# Designing a minibinder against a LytTR family regulator

An arginine, with its long, positively charged side chain, stands in a loop of the binding site on this target, a LytTR family transcriptional regulator from Chitinophagaceae. Around it lie polar loops, hydrophobic strand residues and the start of a helix. Every structure and binding outcome here comes from computation, not from experiment.

Target sequence: MIEYVENLKKHTRILVQKGIETLALKLEDVVLFYTQNRVVFVLDKEDHRYIYNKSLSELEEELDPHEFFRVNRQYILHIDAIKSFKPYERGKLQIRLNVENNSHTIVVSQHTAPVFKKWICTA

Starting minibinder, 92 residues: MADRHGERRELIDEFRRFAERFGPDEDEDEEFDESLEELEEAVRLMLRFARLFLQLLEQAGGDEEIEEFYSLAYAMYLRYRREAERRRRRQQ

In silico complex, binder last:
């Protein structure tokens, strides 16, 4: 048994809603989090969608910044979900996800692009 | 009597139109522009939708699509209710 020293930065699961059920979703299975209608959604590797009952800002504070990055006000991505990125408009980046049925258009602002690139190389 | 699929479709469409009033979330975040009166009205409507979806679930049993709409309507209700409560506390 781990004495106490429970490393609070080692959250491995989060509680999410799927319909009327609550379940513990492994963070390693998460592709991304996003907002819609001020509600936070979670997408997993199997293209399942769940609801998380806190804001993206609150969620960001709970996540390991080596594994997750908030690319804009609407999206937080897992590092392993990013397949590639390309130039998009003036100074922005468009992210390609490592999933088969991507319906999300994810853009990194000009201001965020340098930080994002550093994160990708150091996470 | 409308068939069960017709009632379900109409409710889903009505809820989607209602939800669109809160716009696409691309640049929206946790900040609310609504007045307290607008927030309270939104809260009432969101709860009404959640109750209607729950009623459909009770009639039909497990229905994955309706469960997701219930979950969304209820999550919106909770989010907006929390903001309305925050506003009332600040007005005191």
């Amino acid at each position: 048994m781990i004495e106490y020293v429970e490393n609070l930065k080692k959250h491995t699961r989060i509680l999410v809603q799927k319909g009327i059920e609550t379940l513990a979703l492994k963070l390693e299975d998460v592709v991304l989090f996003y907002t819609q209608n001020r509600v936070v959604f979670v997408l997993d590797k199997e293209d399942h969608r769940y609801i998380y009952n806190k804001s993206l800002s609150e969620l960001e504070e709970e996540l390991d910044p080596h594994e997750f990055f908030r690319v804009n006000r609407q999206y937080i991505l897992h590092i392993d979900a990013i397949k590639s990125f390309k130039p998009y408009e003036r100074g922005k980046l468009q992210i390609r996800l490592n999933v088969e049925n991507n319906s999300h258009t994810i853009v990194v602002s000009q201001h965020t692009a340098p930080v994002f690139k550093k994160w990708i190389c150091t996470a | 009597m409308a068939d069960r699929h017709g009632e379900r479709r109409e409710l889903i469409d009505e809820f989607r139109r209602f939800a669109e009033r809160f716009g696409p979330d691309e640049d929206e975040d946790e900040e609310f522009d609504e007045s307290l009166e607008e927030l309270e009205e939104a809260v009432r409507l969101m709860l009404r939708f959640a109750r209607l979806f729950l009623q459909l679930l009770e009639q039909a049993g497990g229905d994955e699509e309706i469960e997701e709409f219930y979950s969304l309507a209820y999550a919106m209700y909770l989010r907006y209710r929390r903001e309305a409560e925050r506003r009332r506390r600040r007005q005191q």

The binder meets the site with helix 1, the following loop and helix 3. Each round makes replacements in the current lead, initially the starting design.

Round 1. M76Q changes a helix 3 methionine that rests against target N37 and V39. With this replacement, the complex is predicted to hold about as well as before. The pose shifts and glutamine hydrogen-bonds to the backbone of target N37, perhaps offsetting the lost hydrophobic contact. The lead is unchanged.

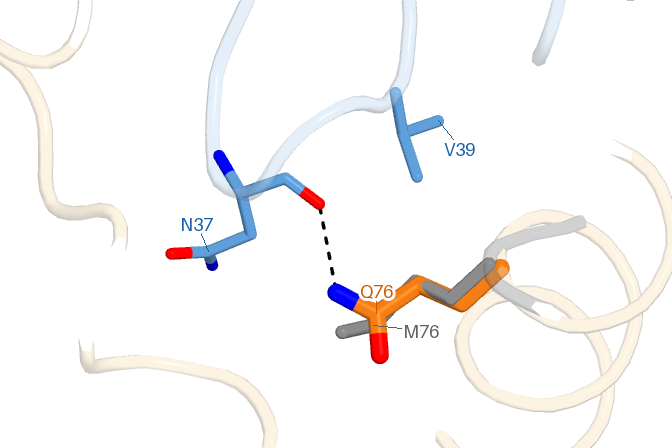
M76Q beside target N37 and V39, with the old side chain gray, the new one orange and target residues blue. Here and below, any dashes link polar atoms that lie close in one sampled model; the description keeps to bonds found in a majority of the models.

Round 2. D29S alters a loop aspartate that grazes target R38, and S71D a helix 3 serine against target G19. The variant's predicted affinity stays about level with the current lead. S29 still grazes R38, and D71 hydrogen-bonds to the G19 backbone, but binder Y70 leaves target I20. Gain and loss may cancel, and neither replacement is kept.

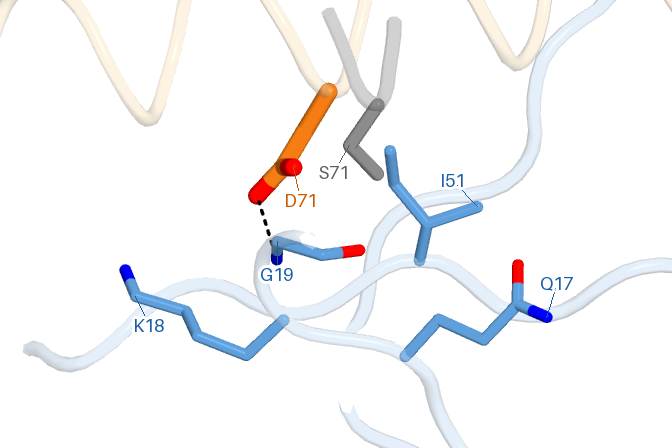
S71D near target K18, G19 and I51.

Round 3. F32V shrinks a loop phenylalanine that lies against target R38. Assuming the binder acquires it, the complex is expected to be less stable. No reliable pose emerges, and F32 stays. An aromatic ring offers arginine a broad face, which valine probably cannot match.

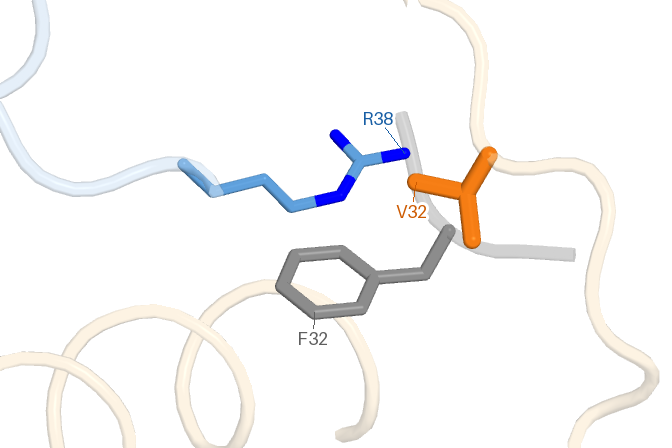
F32V beside target R38.

Round 4. E26H changes a loop glutamate that brushes target R73 and Q74. In helix 3, A75L enlarges an alanine against target V39 and I51, and Y80V removes a tyrosine that touches and hydrogen-bonds to target R38. Owing to these replacements, the modelled complex weakens greatly, and they are dropped. Its pose is uncertain; crowding at 75 and the loss of the tyrosine are plausible causes.

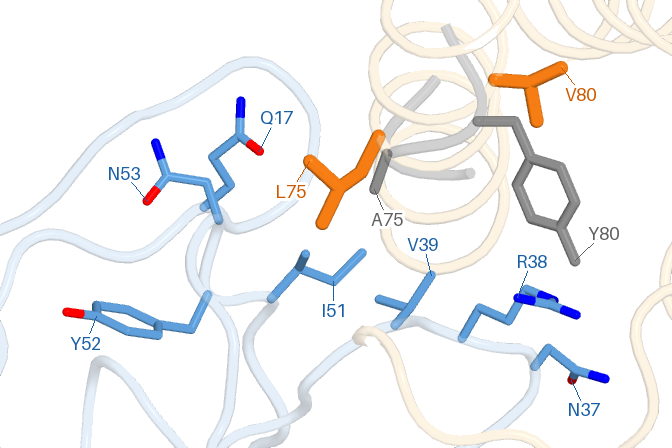
A75L and Y80V near target R38, V39 and I51.

Round 5. G23A changes a helix 1 glycine that skims target N37, P24A a loop proline with no lasting contact, and S71A the serine against target G19. Predicted affinity rises, making this the current lead. A23 and A71 keep the same neighbors, while binder D29 gains contact with target T35. Alanine may steady both helices, though no single replacement can be credited.

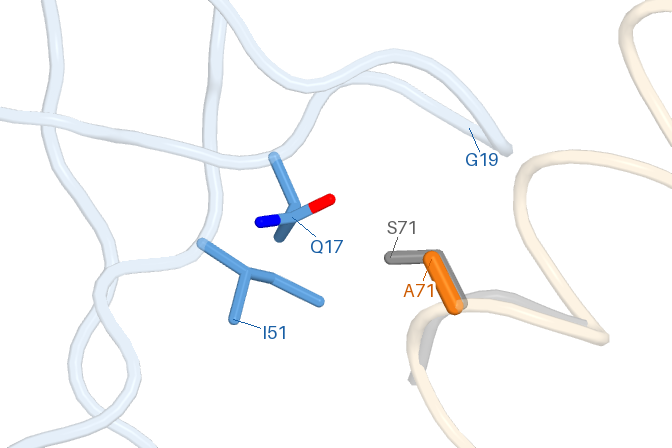
S71A near target Q17, G19 and I51.

Round 6. A19I enlarges a helix 1 alanine that has no consistent target contact in the current lead. With isoleucine here, the complex is expected to be more stable, and the replacement is carried forward. I19 just reaches target N37. The added surface may help, but so light a touch hardly explains the gain.

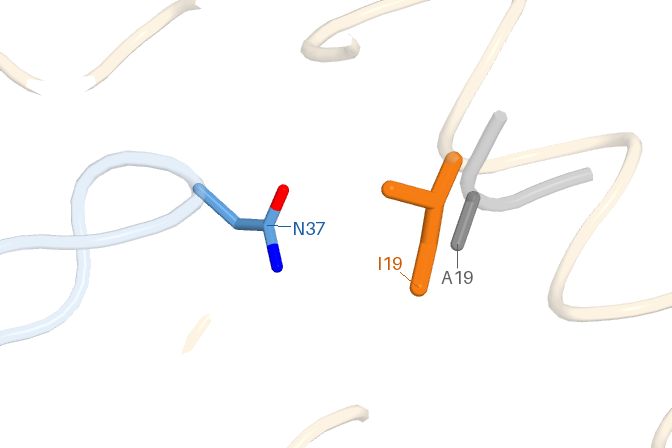
A19I beside target N37.

Round 7. E26K and E34Q replace loop glutamates that both form salt bridges with target R38; E26 also pairs backbone to backbone with target N37. R79E changes a helix 3 arginine at the fringe of R38. Together they weaken the predicted complex sharply and are discarded. No dependable pose remains, plausibly because R38 loses acidic partners and faces a lysine instead.

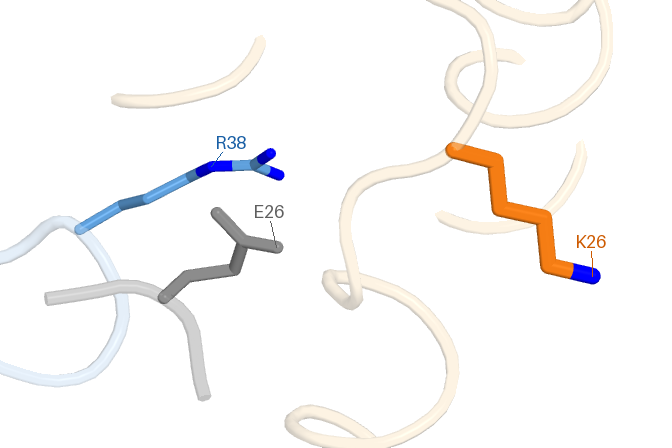
E26K, overlaid on the earlier design's pose, beside target R38.

Round 8. D27L replaces a loop aspartate that touches target Q74 and hydrogen-bonds through its backbone to target T35. The variant's computed affinity sinks far below the current lead, so D27 stays. The binder has no clear placement. Leucine could make the same backbone bond, which suggests that the small, charged side chain matters, for loop shape or for its polar surroundings.

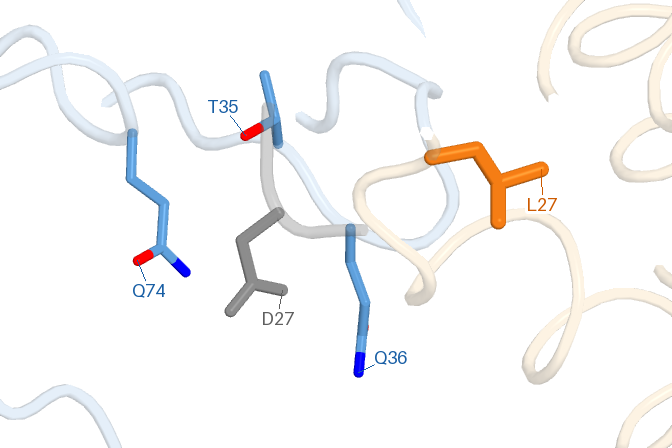
D27L, overlaid on the earlier design's pose, near target T35, Q36 and Q74.

Round 9. E68R, Y80K and R82F all alter helix 3, where E68 forms a salt bridge with target K18, Y80 touches and hydrogen-bonds to target R38, and R82 pairs with target E58. Assuming the binder acquires all three, the predicted complex is much less stable. The set yields no trustworthy pose and is dropped. Positive charges placed near K18 and R38 probably repel them, while phenylalanine cannot form a salt bridge.

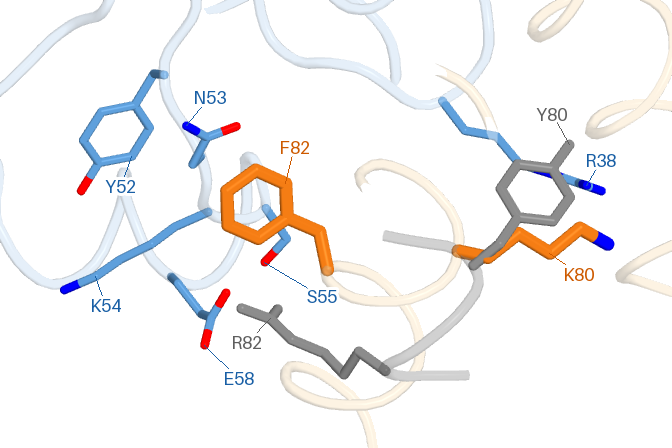
R82F and Y80K, overlaid on the earlier design's pose, near target R38 and E58.

Round 10. E68P replaces the glutamate paired with target K18. Owing to this replacement, the modelled complex weakens, and the lead stands. Proline makes no lasting target contact. It gives up the charge pair and, lacking an amide hydrogen, may also disturb helix 3.

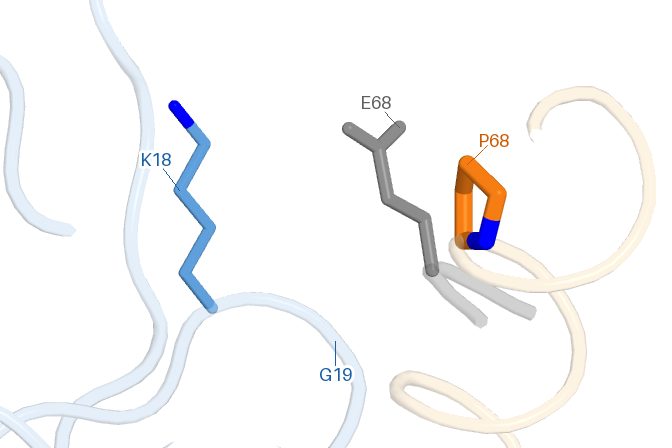
E68P near target K18 and G19.

Round 11. A23L enlarges the alanine now against target N37, and D27L changes the aspartate at target T35 and Q74. D29E lengthens an aspartate that lies among target T35, R38 and S55 and hydrogen-bonds to the target L56 backbone. Predicted affinity falls far below the current lead, and nothing is kept. L23 only skims N37, L27 only skims R38, and E29 retains T35 and S55 but loses R38 and L56. D27L, costly alone, could account for the decline.

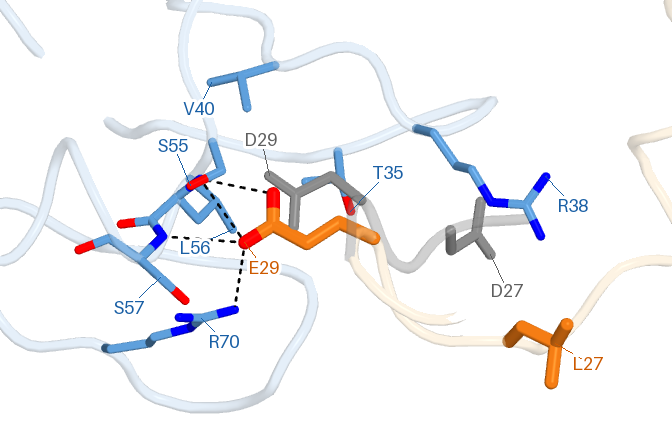
D29E and D27L near target T35, R38, S55 and L56.

Round 12. E28N changes a loop glutamate against target R73, and M76L the methionine on target N37 and V39. With both, the complex is expected to be more stable, and the variant becomes the current lead. N28 stays against R73 and L76 against V39, while binder E26 settles against target N37 and binder L78 against target N53. The binder may seat more closely, though the two contributions cannot be separated.

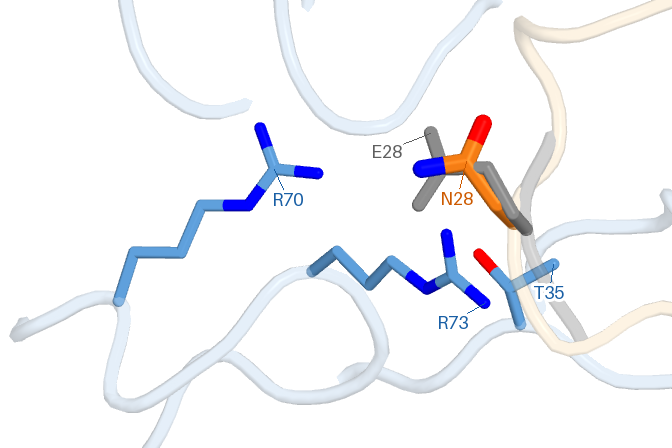
E28N near target T35, R70 and R73.

Round 13. A71S, L72Q and L78R put polar side chains at helix 3 positions touching target G19, V39 and N53, respectively. Owing to this trio, the predicted complex weakens, and the lead is retained. S71 and R78 keep their partners, but Q72 moves to target F41 and I51. Binder E68 gains a salt bridge with target R49, while binder A75 leaves V39 and binder E67 leaves target I20. Poorer hydrophobic coverage of V39 may be responsible.

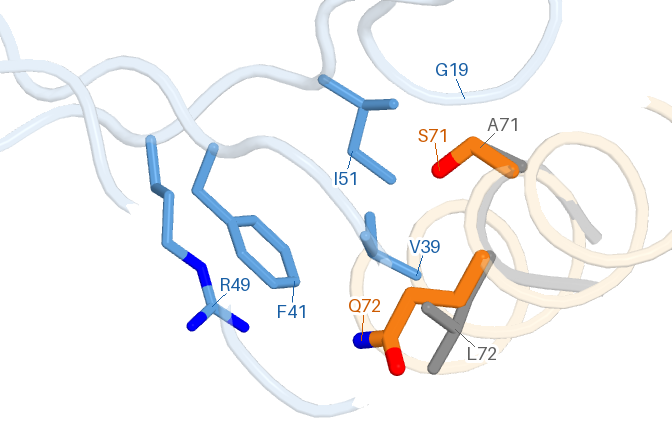
L72Q and A71S near target G19, V39, F41 and I51.

Round 14. F53L changes a helix 2 phenylalanine with no regular target contact. The variant's predicted affinity drops below the current lead, so F53 remains. Leucine also stays clear of the target, yet binder E26 loses its contact with target N37 and its backbone bond to target R38, while binder L72 gains target F41 and I51. The effect is presumably indirect, through the binder's own packing.

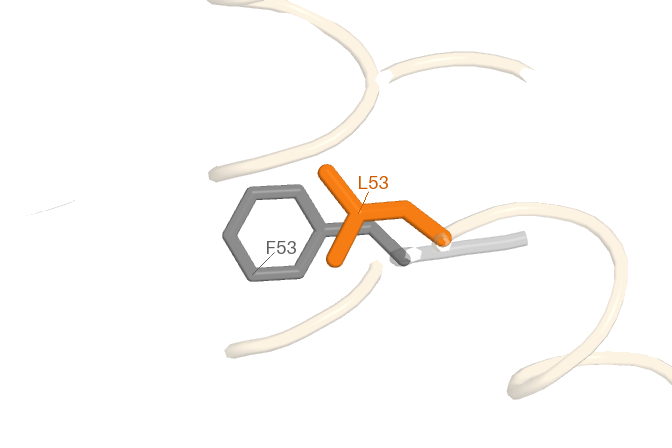
F53L, with no target residue close enough to be drawn.

Round 15. E26W, D29L and E34Q remove loop acids: E26 holds target N37 and R38, D29 meets target T35, R38, S55 and L56, and E34 pairs with R38. Assuming the binder acquires these, the modelled complex is far less stable, and they are set aside. W26 and L29 move to target Q74, and Q34 only grazes R38. The loop finds other bonds, but these apparently cannot replace the acids around the arginine.

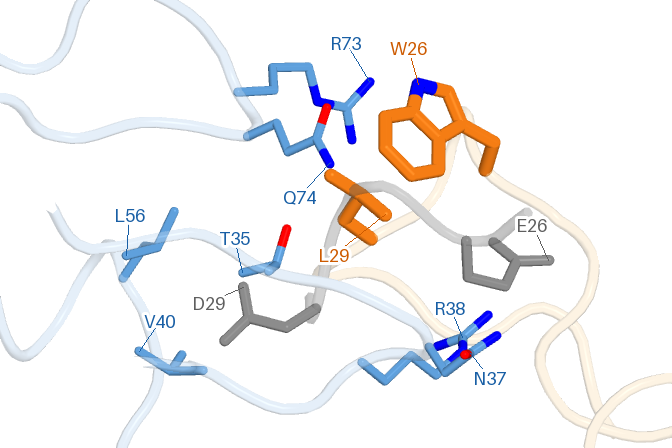
D29L and E26W near target T35, R38 and Q74.

Round 16. E26D, F32D and E34W change loop residues that all engage target R38, the glutamates by salt bridges and the phenylalanine by its ring. Owing to these replacements, the predicted complex weakens, and none is adopted. D26 turns to target T35, Q36 and N37, W34 has no steady partner, and binder E30 lets go of target S55. D32 and binder D25 now pair with R38, suggesting that nearby negative charge is not enough without the original geometry.

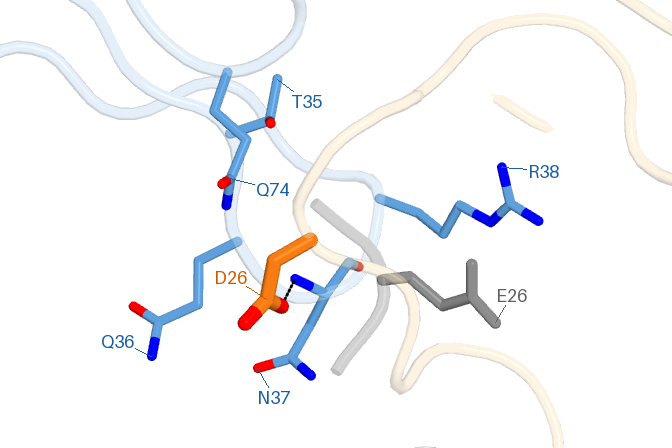
E26D near target T35, Q36, N37 and R38.

The best design comes from round 12 and carries A19I, G23A, P24A, E28N, S71A and M76L. It is predicted to bind far better than the starting design, with a confidently modelled interface.

Final sequence: MADRHGERRELIDEFRRFIERFAADEDNDEEFDESLEELEEAVRLMLRFARLFLQLLEQAGGDEEIEEFYALAYALYLRYRREAERRRRRQQ

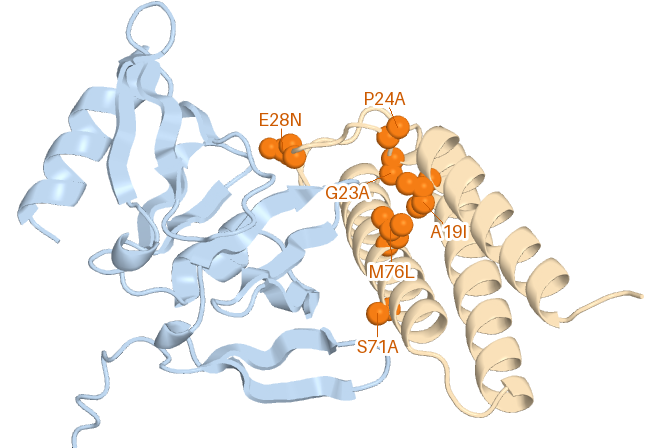
The final complex, with the target pale blue, the binder pale orange and side chains that differ from the start as orange spheres.

The predictions favor a binder that surrounds target R38 with acids, E26 and E34, and aromatic rings, F32 and Y80. They also favor a polar loop, with D27 at target R73 and Q74, D29 at target T35 and the L56 backbone, and E30 at target S55 and S57. On helix 1, I19 and the small A23 suit target N37. On helix 3, the favored arrangement is a small A71 against target G19, hydrophobic L72, A75 and L76 over target V39, and R82 opposite target E58.

The clearest things to avoid, each tested alone, are leucine at binder position 27, valine at 32, proline at 68 and leucine in place of the off-interface F53. Combined replacements also argue, less directly, against stripping acids from the loop, placing lysine near target R38 or putting several polar side chains on the contact face of helix 3.